# Mutations in an antibody Fv against a cupin domain

The target is a cupin type-2 domain-containing protein from Flavobacteriaceae: MYQINDTIKNQAFNKLQVSKLNDGPAETLLISLEKDATFPEHTAPRDAQIIVLEGEINFHINSEVYPIKTHQDFKFPKDIPHWVKAMENSKFLIIR

The starting Fv, with heavy and light chains each numbered sequentially, is: VH: QVQLQESGPGLVKPSETLSLTCTVSGYSITDGYYWNWIRQPFGKGLEWMGYIDFDGVAMFNPSLKNRVTISRDTSKNQFSLKLSSVTAADTAVYYCARSEFSRFFDYWGQGTTVTVSS VL: DIQMTQSPSSLSASVGDRVTITCRASQDISDELNWYQQKPGKAPKLLIYYHDKLHSGVPSRFSGSGSGTDYTFTISSLQPEDIATYFCQQALYFLRTFGGGTKLEIK

Co-folded model of the target and the binder:
Amino acid sequence: MYQINDTIKNQAFNKLQVSKLNDGPAETLLISLEKDATFPEHTAPRDAQIIVLEGEINFHINSEVYPIKTHQDFKFPKDIPHWVKAMENSKFLIIR
Amino acid sequence: QVQLQESGPGLVKPSETLSLTCTVSGYSITDGYYWNWIRQPFGKGLEWMGYIDFDGVAMFNPSLKNRVTISRDTSKNQFSLKLSSVTAADTAVYYCARSEFSRFFDYWGQGTTVTVSS
Amino acid sequence: DIQMTQSPSSLSASVGDRVTITCRASQDISDELNWYQQKPGKAPKLLIYYHDKLHSGVPSRFSGSGSGTDYTFTISSLQPEDIATYFCQQALYFLRTFGGGTKLEIK
């Protein structure tokens, strides 16, 4: 029953694309965000971690901006509004 | 095809709780998207009231936060609005609507009129 | 809160006219601006999203443009069936806010 999954490799850039990679006790989301597109403001139900797989994003929280680049990670608390803008075509994970 | 339909009483007395249900067909409310309530007082603009998302996380318009509750019944594929302590100012057409990550509302119910009157 | 200022509040035009409606956000919304049409007694219908993208099935006479805080909705050649109220809506911030609407009538 074990299979290699190609979702990260194959998810296209088309503004904002989101897939669930894992929906067990922890949730892993894959985000593909086209250059200049946004992931509009929302909150997370749990403390979360972003891991940038490729590209560069600006993470907006509490009126501050955190540029997060390829192979960097960033943690943020539940229930605090945040949003993302891609500075180039970007893929990142949200683990929560 | 995705369809949303509001149901509930059309008349509510002042100080009571307004309760509405949206029945969703053609898509499971746990599989994705945001499930919203939006109202429109007669002759006025649209006011977003809040949502419950596919994970069950709810967010509310701050101006209504103390009075609004949004919940879901996943076994019936329904989500519901409760608005407490209503007044005549809460008389409006109430819509349920689907949105993608808070972006745009692509599917709307037909709307249900709720009148708050003695 | 993001205030959306829409103008004009009403307008009257002839069939075939070019119609323009504007929407101003109180701060930059990064092109996350939608336009809806609402016919009398009906729910709103999405026409344009992300400031200039036509929703599926929407006639090409409808268009949008703008950036930053200033956005424009255009009907290139007004048709009788375009009688409606039109709204803008910002989609960047979680507190979704709508413009006050523009009631469009045919002369």

All structures and binding outcomes here are computed predictions, not measurements.

1. The first mutant is heavy G32→L/light S30→Y. The glycine has no stable target contact, and the serine grazes target T38 and K85. After these mutations, the binder is predicted to hold the target more tightly, and it becomes the template. The leucine lies against target V18, S19 and K20 and the tyrosine against W83, although light Y50 loses a hydrogen bond to the target D36 backbone. Either larger side chain may help by burying more surface.

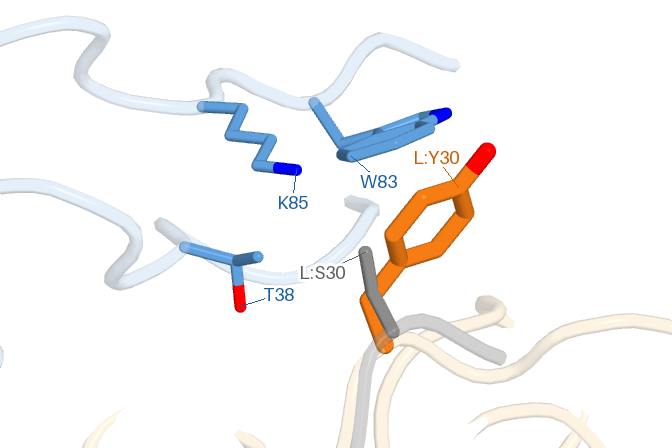
Light S30→Y near target T38, W83 and K85, with the old side chain gray, the new one orange and the target blue. Each close-up shows one of several predicted models, with close polar atoms joined by dashes; the description keeps to bonds found in a majority of the models.

2. Light E32→R replaces a hydrogen-bond partner of target T38. As far as predicted binding goes, the mutation is severely detrimental. No reliable pose emerges, but a long cation is probably ill suited to a site where a carboxylate accepts a hydrogen bond.

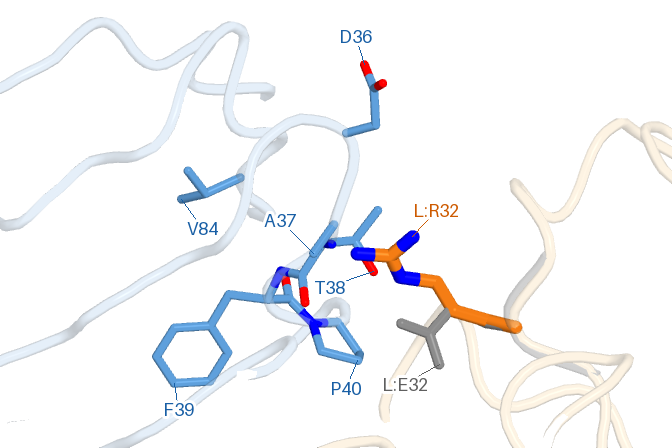
Light E32→R, laid onto the template's pose near target T38 and P40.

3. Light E32→R/K53→T/A91→G changes the same glutamate, a lysine close to target K15 and an alanine that brushes P40. Together, the mutations give a compromised predicted affinity. The pose is again uncertain. The loss is smaller than with the arginine alone, suggesting that the added pair partly compensates.

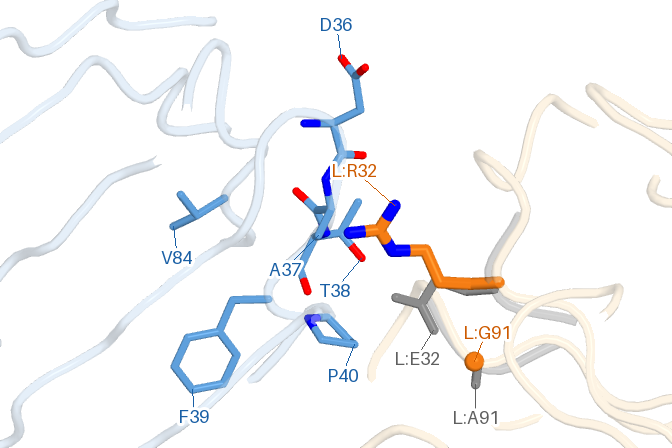
Light E32→R/A91→G, laid onto the template's pose near target T38 and P40.

4. Light Y30→D removes the ring resting on target W83. For predicted binding, the mutation is about neutral, and the template keeps its tyrosine. The aspartate forms a salt bridge with target K85, and light Y50 regains its bond to D36. These polar gains apparently offset the lost aromatic contact.

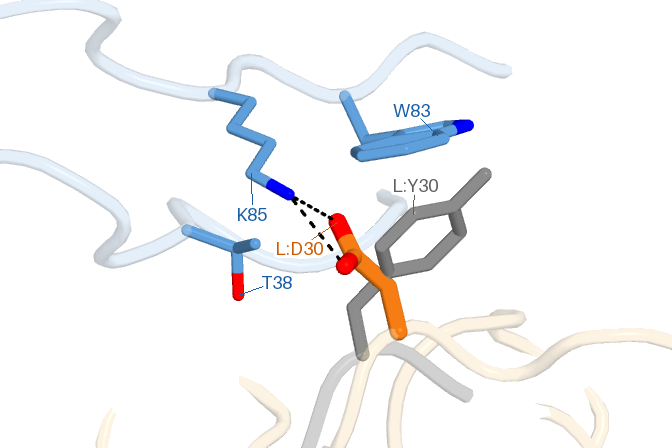
Light Y30→D near target T38, W83 and K85.

5. Light K53→T/A91→G/F94→Y alters the lysine near target K15, the alanine near P40 and a phenylalanine that touches E41 and hydrogen-bonds to it through the backbone. The mutant is expected to hold on more tightly and becomes the template. The threonine hydrogen-bonds to K15, the other two positions keep their contacts, and light Y50 recovers its bond to D36. Exchanging charge repulsion for a hydrogen bond is a plausible explanation, though no mutation is isolated.

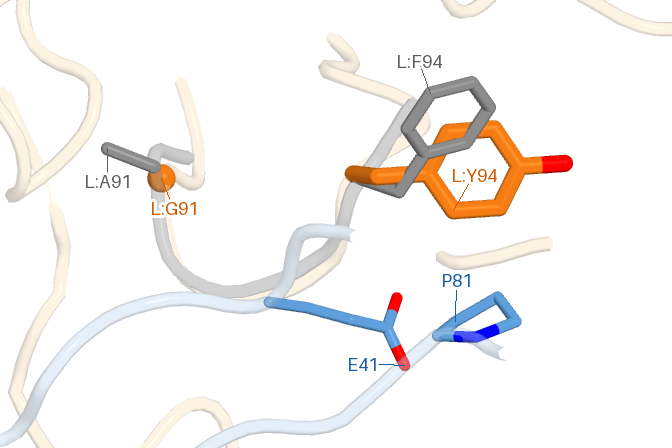
Light F94→Y/A91→G near target E41 and P81.

6. The next mutant is heavy D53→N/heavy V57→M/light E32→K. The aspartate has no lasting target contact, the valine meets target P45, and the glutamate bonds to T38. In the model, the combination is strongly detrimental to binding and leaves no dependable pose. A cation at light 32 is again suspect, but the heavy mutations may contribute.

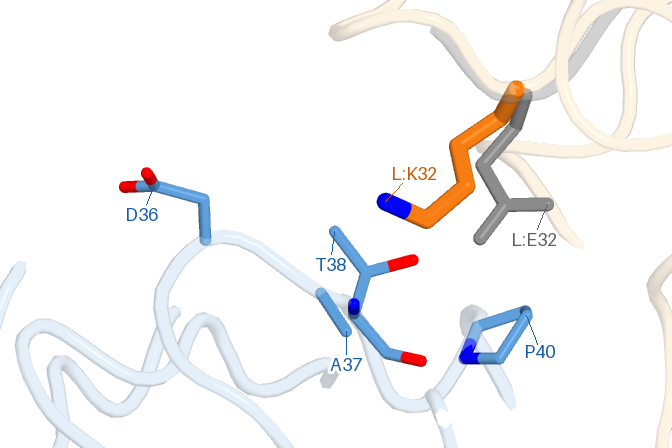
Light E32→K, laid onto the template's pose near target T38 and P40.

7. Heavy T30→S/L32→Q changes a threonine with a backbone hydrogen bond to target K20 and the leucine covering V18, S19 and K20. Introduced together, they greatly compromise the computed affinity. The binder cannot be placed with confidence. Polar glutamine may be a poor match for the surface leucine covers, although the serine's share is unknown.

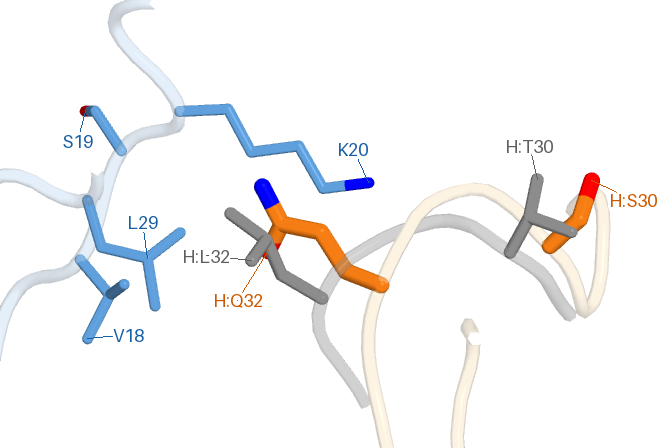
Heavy L32→Q/T30→S, laid onto the template's pose near target V18, S19 and K20.

8. Heavy R103→Q replaces an arginine lying against target P40. For predicted binding, this is beneficial, and the mutant becomes the template. Glutamine keeps the proline contact and adds a hydrogen bond to the target E41 backbone. A shorter, neutral amide seems to fit this loop better.

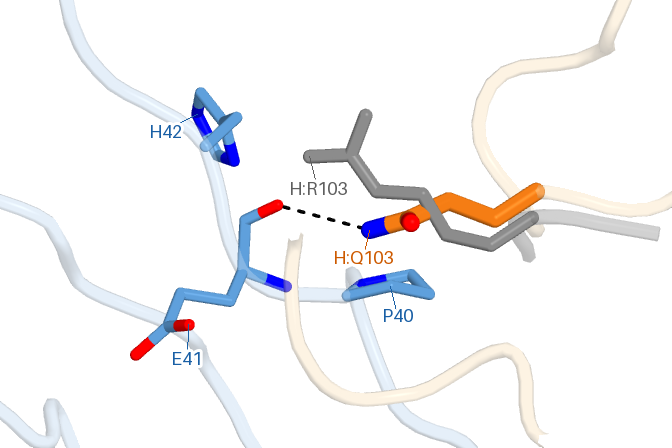
Heavy R103→Q near target P40, E41 and H42.

9. Heavy L32→Y/light Y50→I exchanges the leucine on target K20 and a tyrosine that touches K15 and bonds to the D36 backbone. The modelled binder now holds on far more loosely. The new tyrosine contacts S19 and bonds to the K20 backbone, while the isoleucine retains only K15. The pose shifts, and heavy M59 leaves target T43. Added bulk or the missing hydroxyl could be responsible.

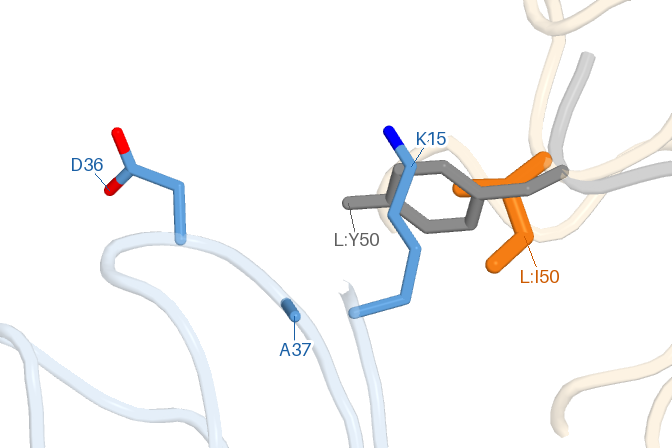
Light Y50→I near target K15, D36 and A37.

10. Heavy D31→G/F54→I alters two neighbors of target K20: the aspartate makes a backbone hydrogen bond to it, and the phenylalanine leans on it. As far as computed binding goes, the pair is detrimental. Glycine has no persistent contact, isoleucine only skims target R96, and heavy V57 loses P45. The weakened grip on K20 probably matters.

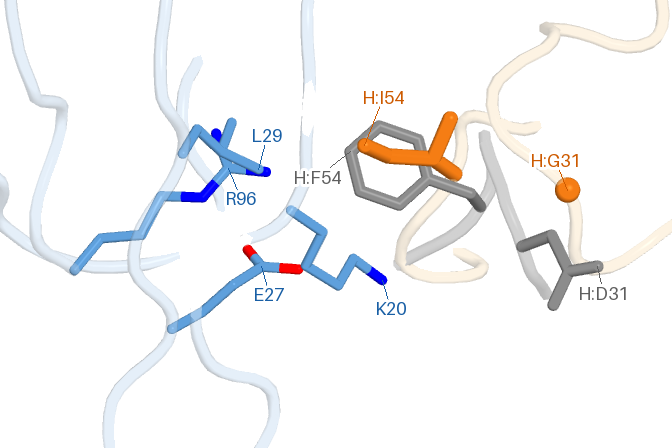
Heavy F54→I/D31→G near target K20, E27 and R96.

11. In heavy F101→Y/light Y49→I/light G91→E, the original phenylalanine contacts target L16, V18 and F39, the framework tyrosine has no regular contact, and the glycine grazes P40. The resulting affinity is predicted to be compromised. Heavy Y101 keeps V18 and F39 but loses L16, while the light positions gain nothing. A hydroxyl on this nonpolar patch, or a charge near P40, may be costly.

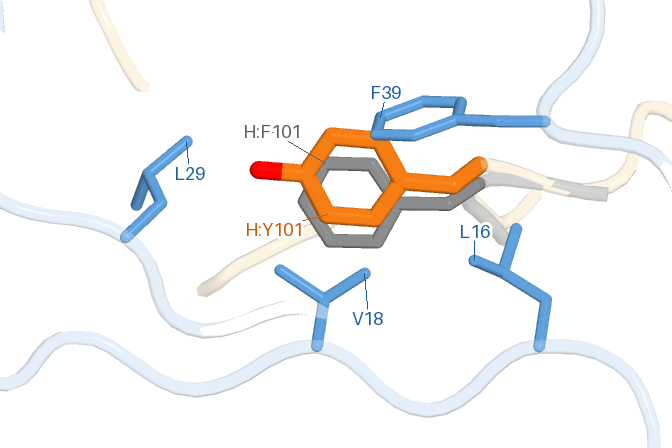
Heavy F101→Y near target L16, V18 and F39.

12. Heavy Y34→F removes the hydroxyl from a ring in marginal contact with target H42. For binding, the mutation is predicted to be beneficial, and it joins the template. The H42 contact stays marginal and heavy F101 loses target L16, so the contacts do not explain the gain. They do suggest that L16 is dispensable.

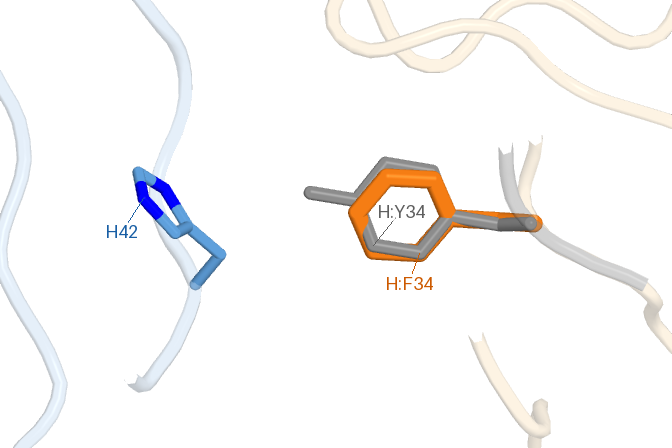
Heavy Y34→F near target H42.

13. Heavy A58→I/light R96→H changes two residues without sustained target contacts. Afterward, the binder is expected to hold on more tightly, and both mutations are carried forward. Neither new residue engages the target, and heavy D55 loses a contact with target P45. Any benefit is presumably indirect, perhaps through loop shape.

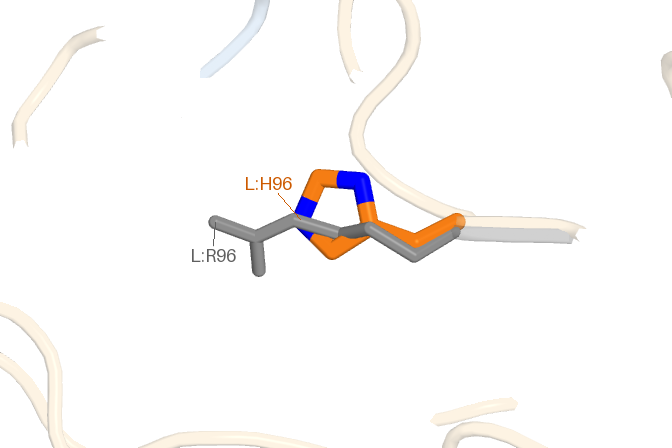
Light R96→H, with no target residue close enough to draw.

14. The next mutant is heavy Q103→S/light E32→D/light G91→I. In this template the glutamine and glycine only brush target P40, while the glutamate rests on it and bonds to T38. The model finds the combination detrimental to binding. Aspartate keeps T38 but misses P40, serine falls out of contact, and isoleucine adds nothing. Heavy F54 gains target K20, but heavy L32 loses S19 and light T53 its bond to K15. The shorter side chains may leave P40 poorly covered.

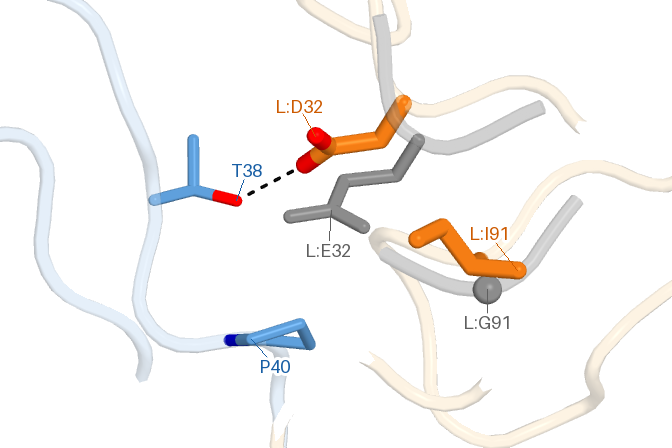
Light E32→D/G91→I near target T38 and P40.

15. Light Y30→N/Y93→L replaces one ring spanning target T38, W83 and K85 and another skimming E41 and W83. These mutations compromise the predicted affinity. Asparagine touches T38 and hydrogen-bonds to K85, leucine settles against E41, and neither reaches W83. Unlike the earlier aspartate, asparagine has no charge to offset the missing ring, which may explain part of the loss.

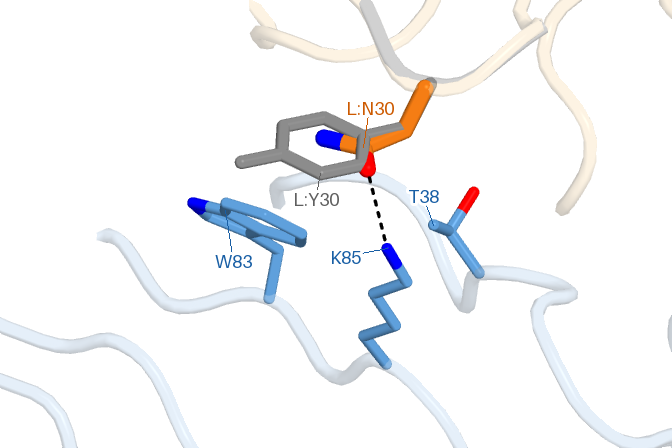
Light Y30→N near target T38, W83 and K85.

16. Heavy M59→L/light T53→S/light G91→L alters the methionine on target T43, the threonine bonded to K15 and the glycine beside P40. For predicted binding, the set is severely detrimental. All three replacements make only glancing contact, although heavy F54 gains target K20 and light E32 sits closer against T38. Loosening at T43 and K15 probably contributes, as might bulk at light 91.

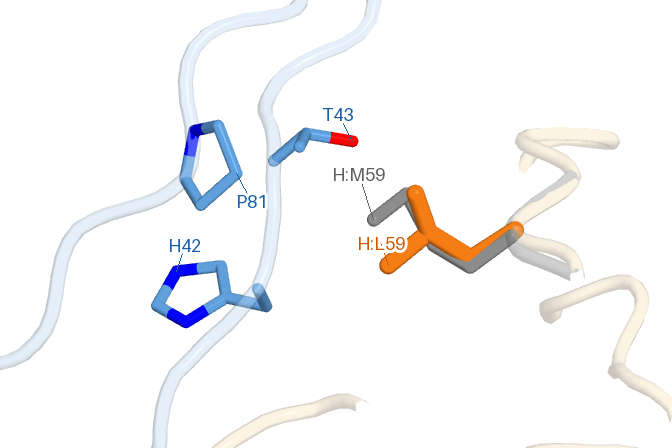
Heavy M59→L near target H42, T43 and P81.

The best design is mutant 13, predicted to bind far better than the starting Fv, with a confidently modelled interface. It carries heavy G32→L/Y34→F/A58→I/R103→Q and light S30→Y/K53→T/A91→G/F94→Y/R96→H.

Its sequence is: VH: QVQLQESGPGLVKPSETLSLTCTVSGYSITDLYFWNWIRQPFGKGLEWMGYIDFDGVIMFNPSLKNRVTISRDTSKNQFSLKLSSVTAADTAVYYCARSEFSQFFDYWGQGTTVTVSS VL: DIQMTQSPSSLSASVGDRVTITCRASQDIYDELNWYQQKPGKAPKLLIYYHDTLHSGVPSRFSGSGSGTDYTFTISSLQPEDIATYFCQQGLYYLHTFGGGTKLEIK

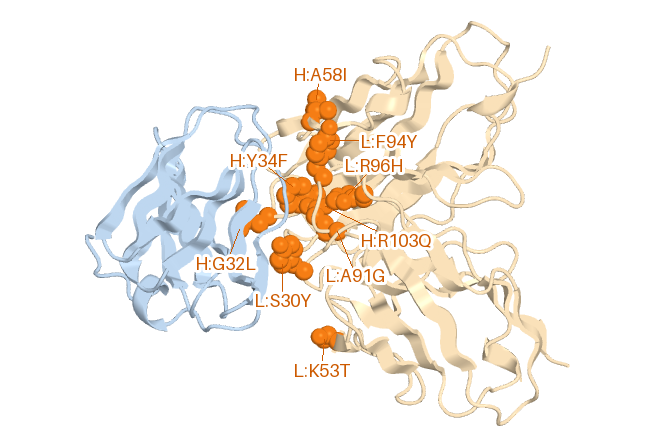
The final complex, with the target pale blue, the binder pale orange and the mutated side chains as orange spheres.

The predictions favor nonpolar side chains on the heavy chain: L32 over target V18 to K20, F101 on V18 and F39, V57 on P45 and M59 on T43. Heavy D55 supplies a salt bridge to target R96. Single mutations support glutamine over arginine at heavy 103 and phenylalanine over tyrosine at heavy 34.

On the light chain, they favor glutamate at 32 for target T38 and P40, and Y50 with a neutral T53 beside target K15. Light 30 accepts either a ring on target W83 or an acid paired with K85. Light L92 and Y94 secure target E41 through backbone hydrogen bonds.

The clearest thing to avoid is a positive charge at light 32. Replacing heavy L32 with glutamine or tyrosine, or enlarging light G91, also accompanies weaker predicted binding, though only in combined mutants where the cause remains uncertain.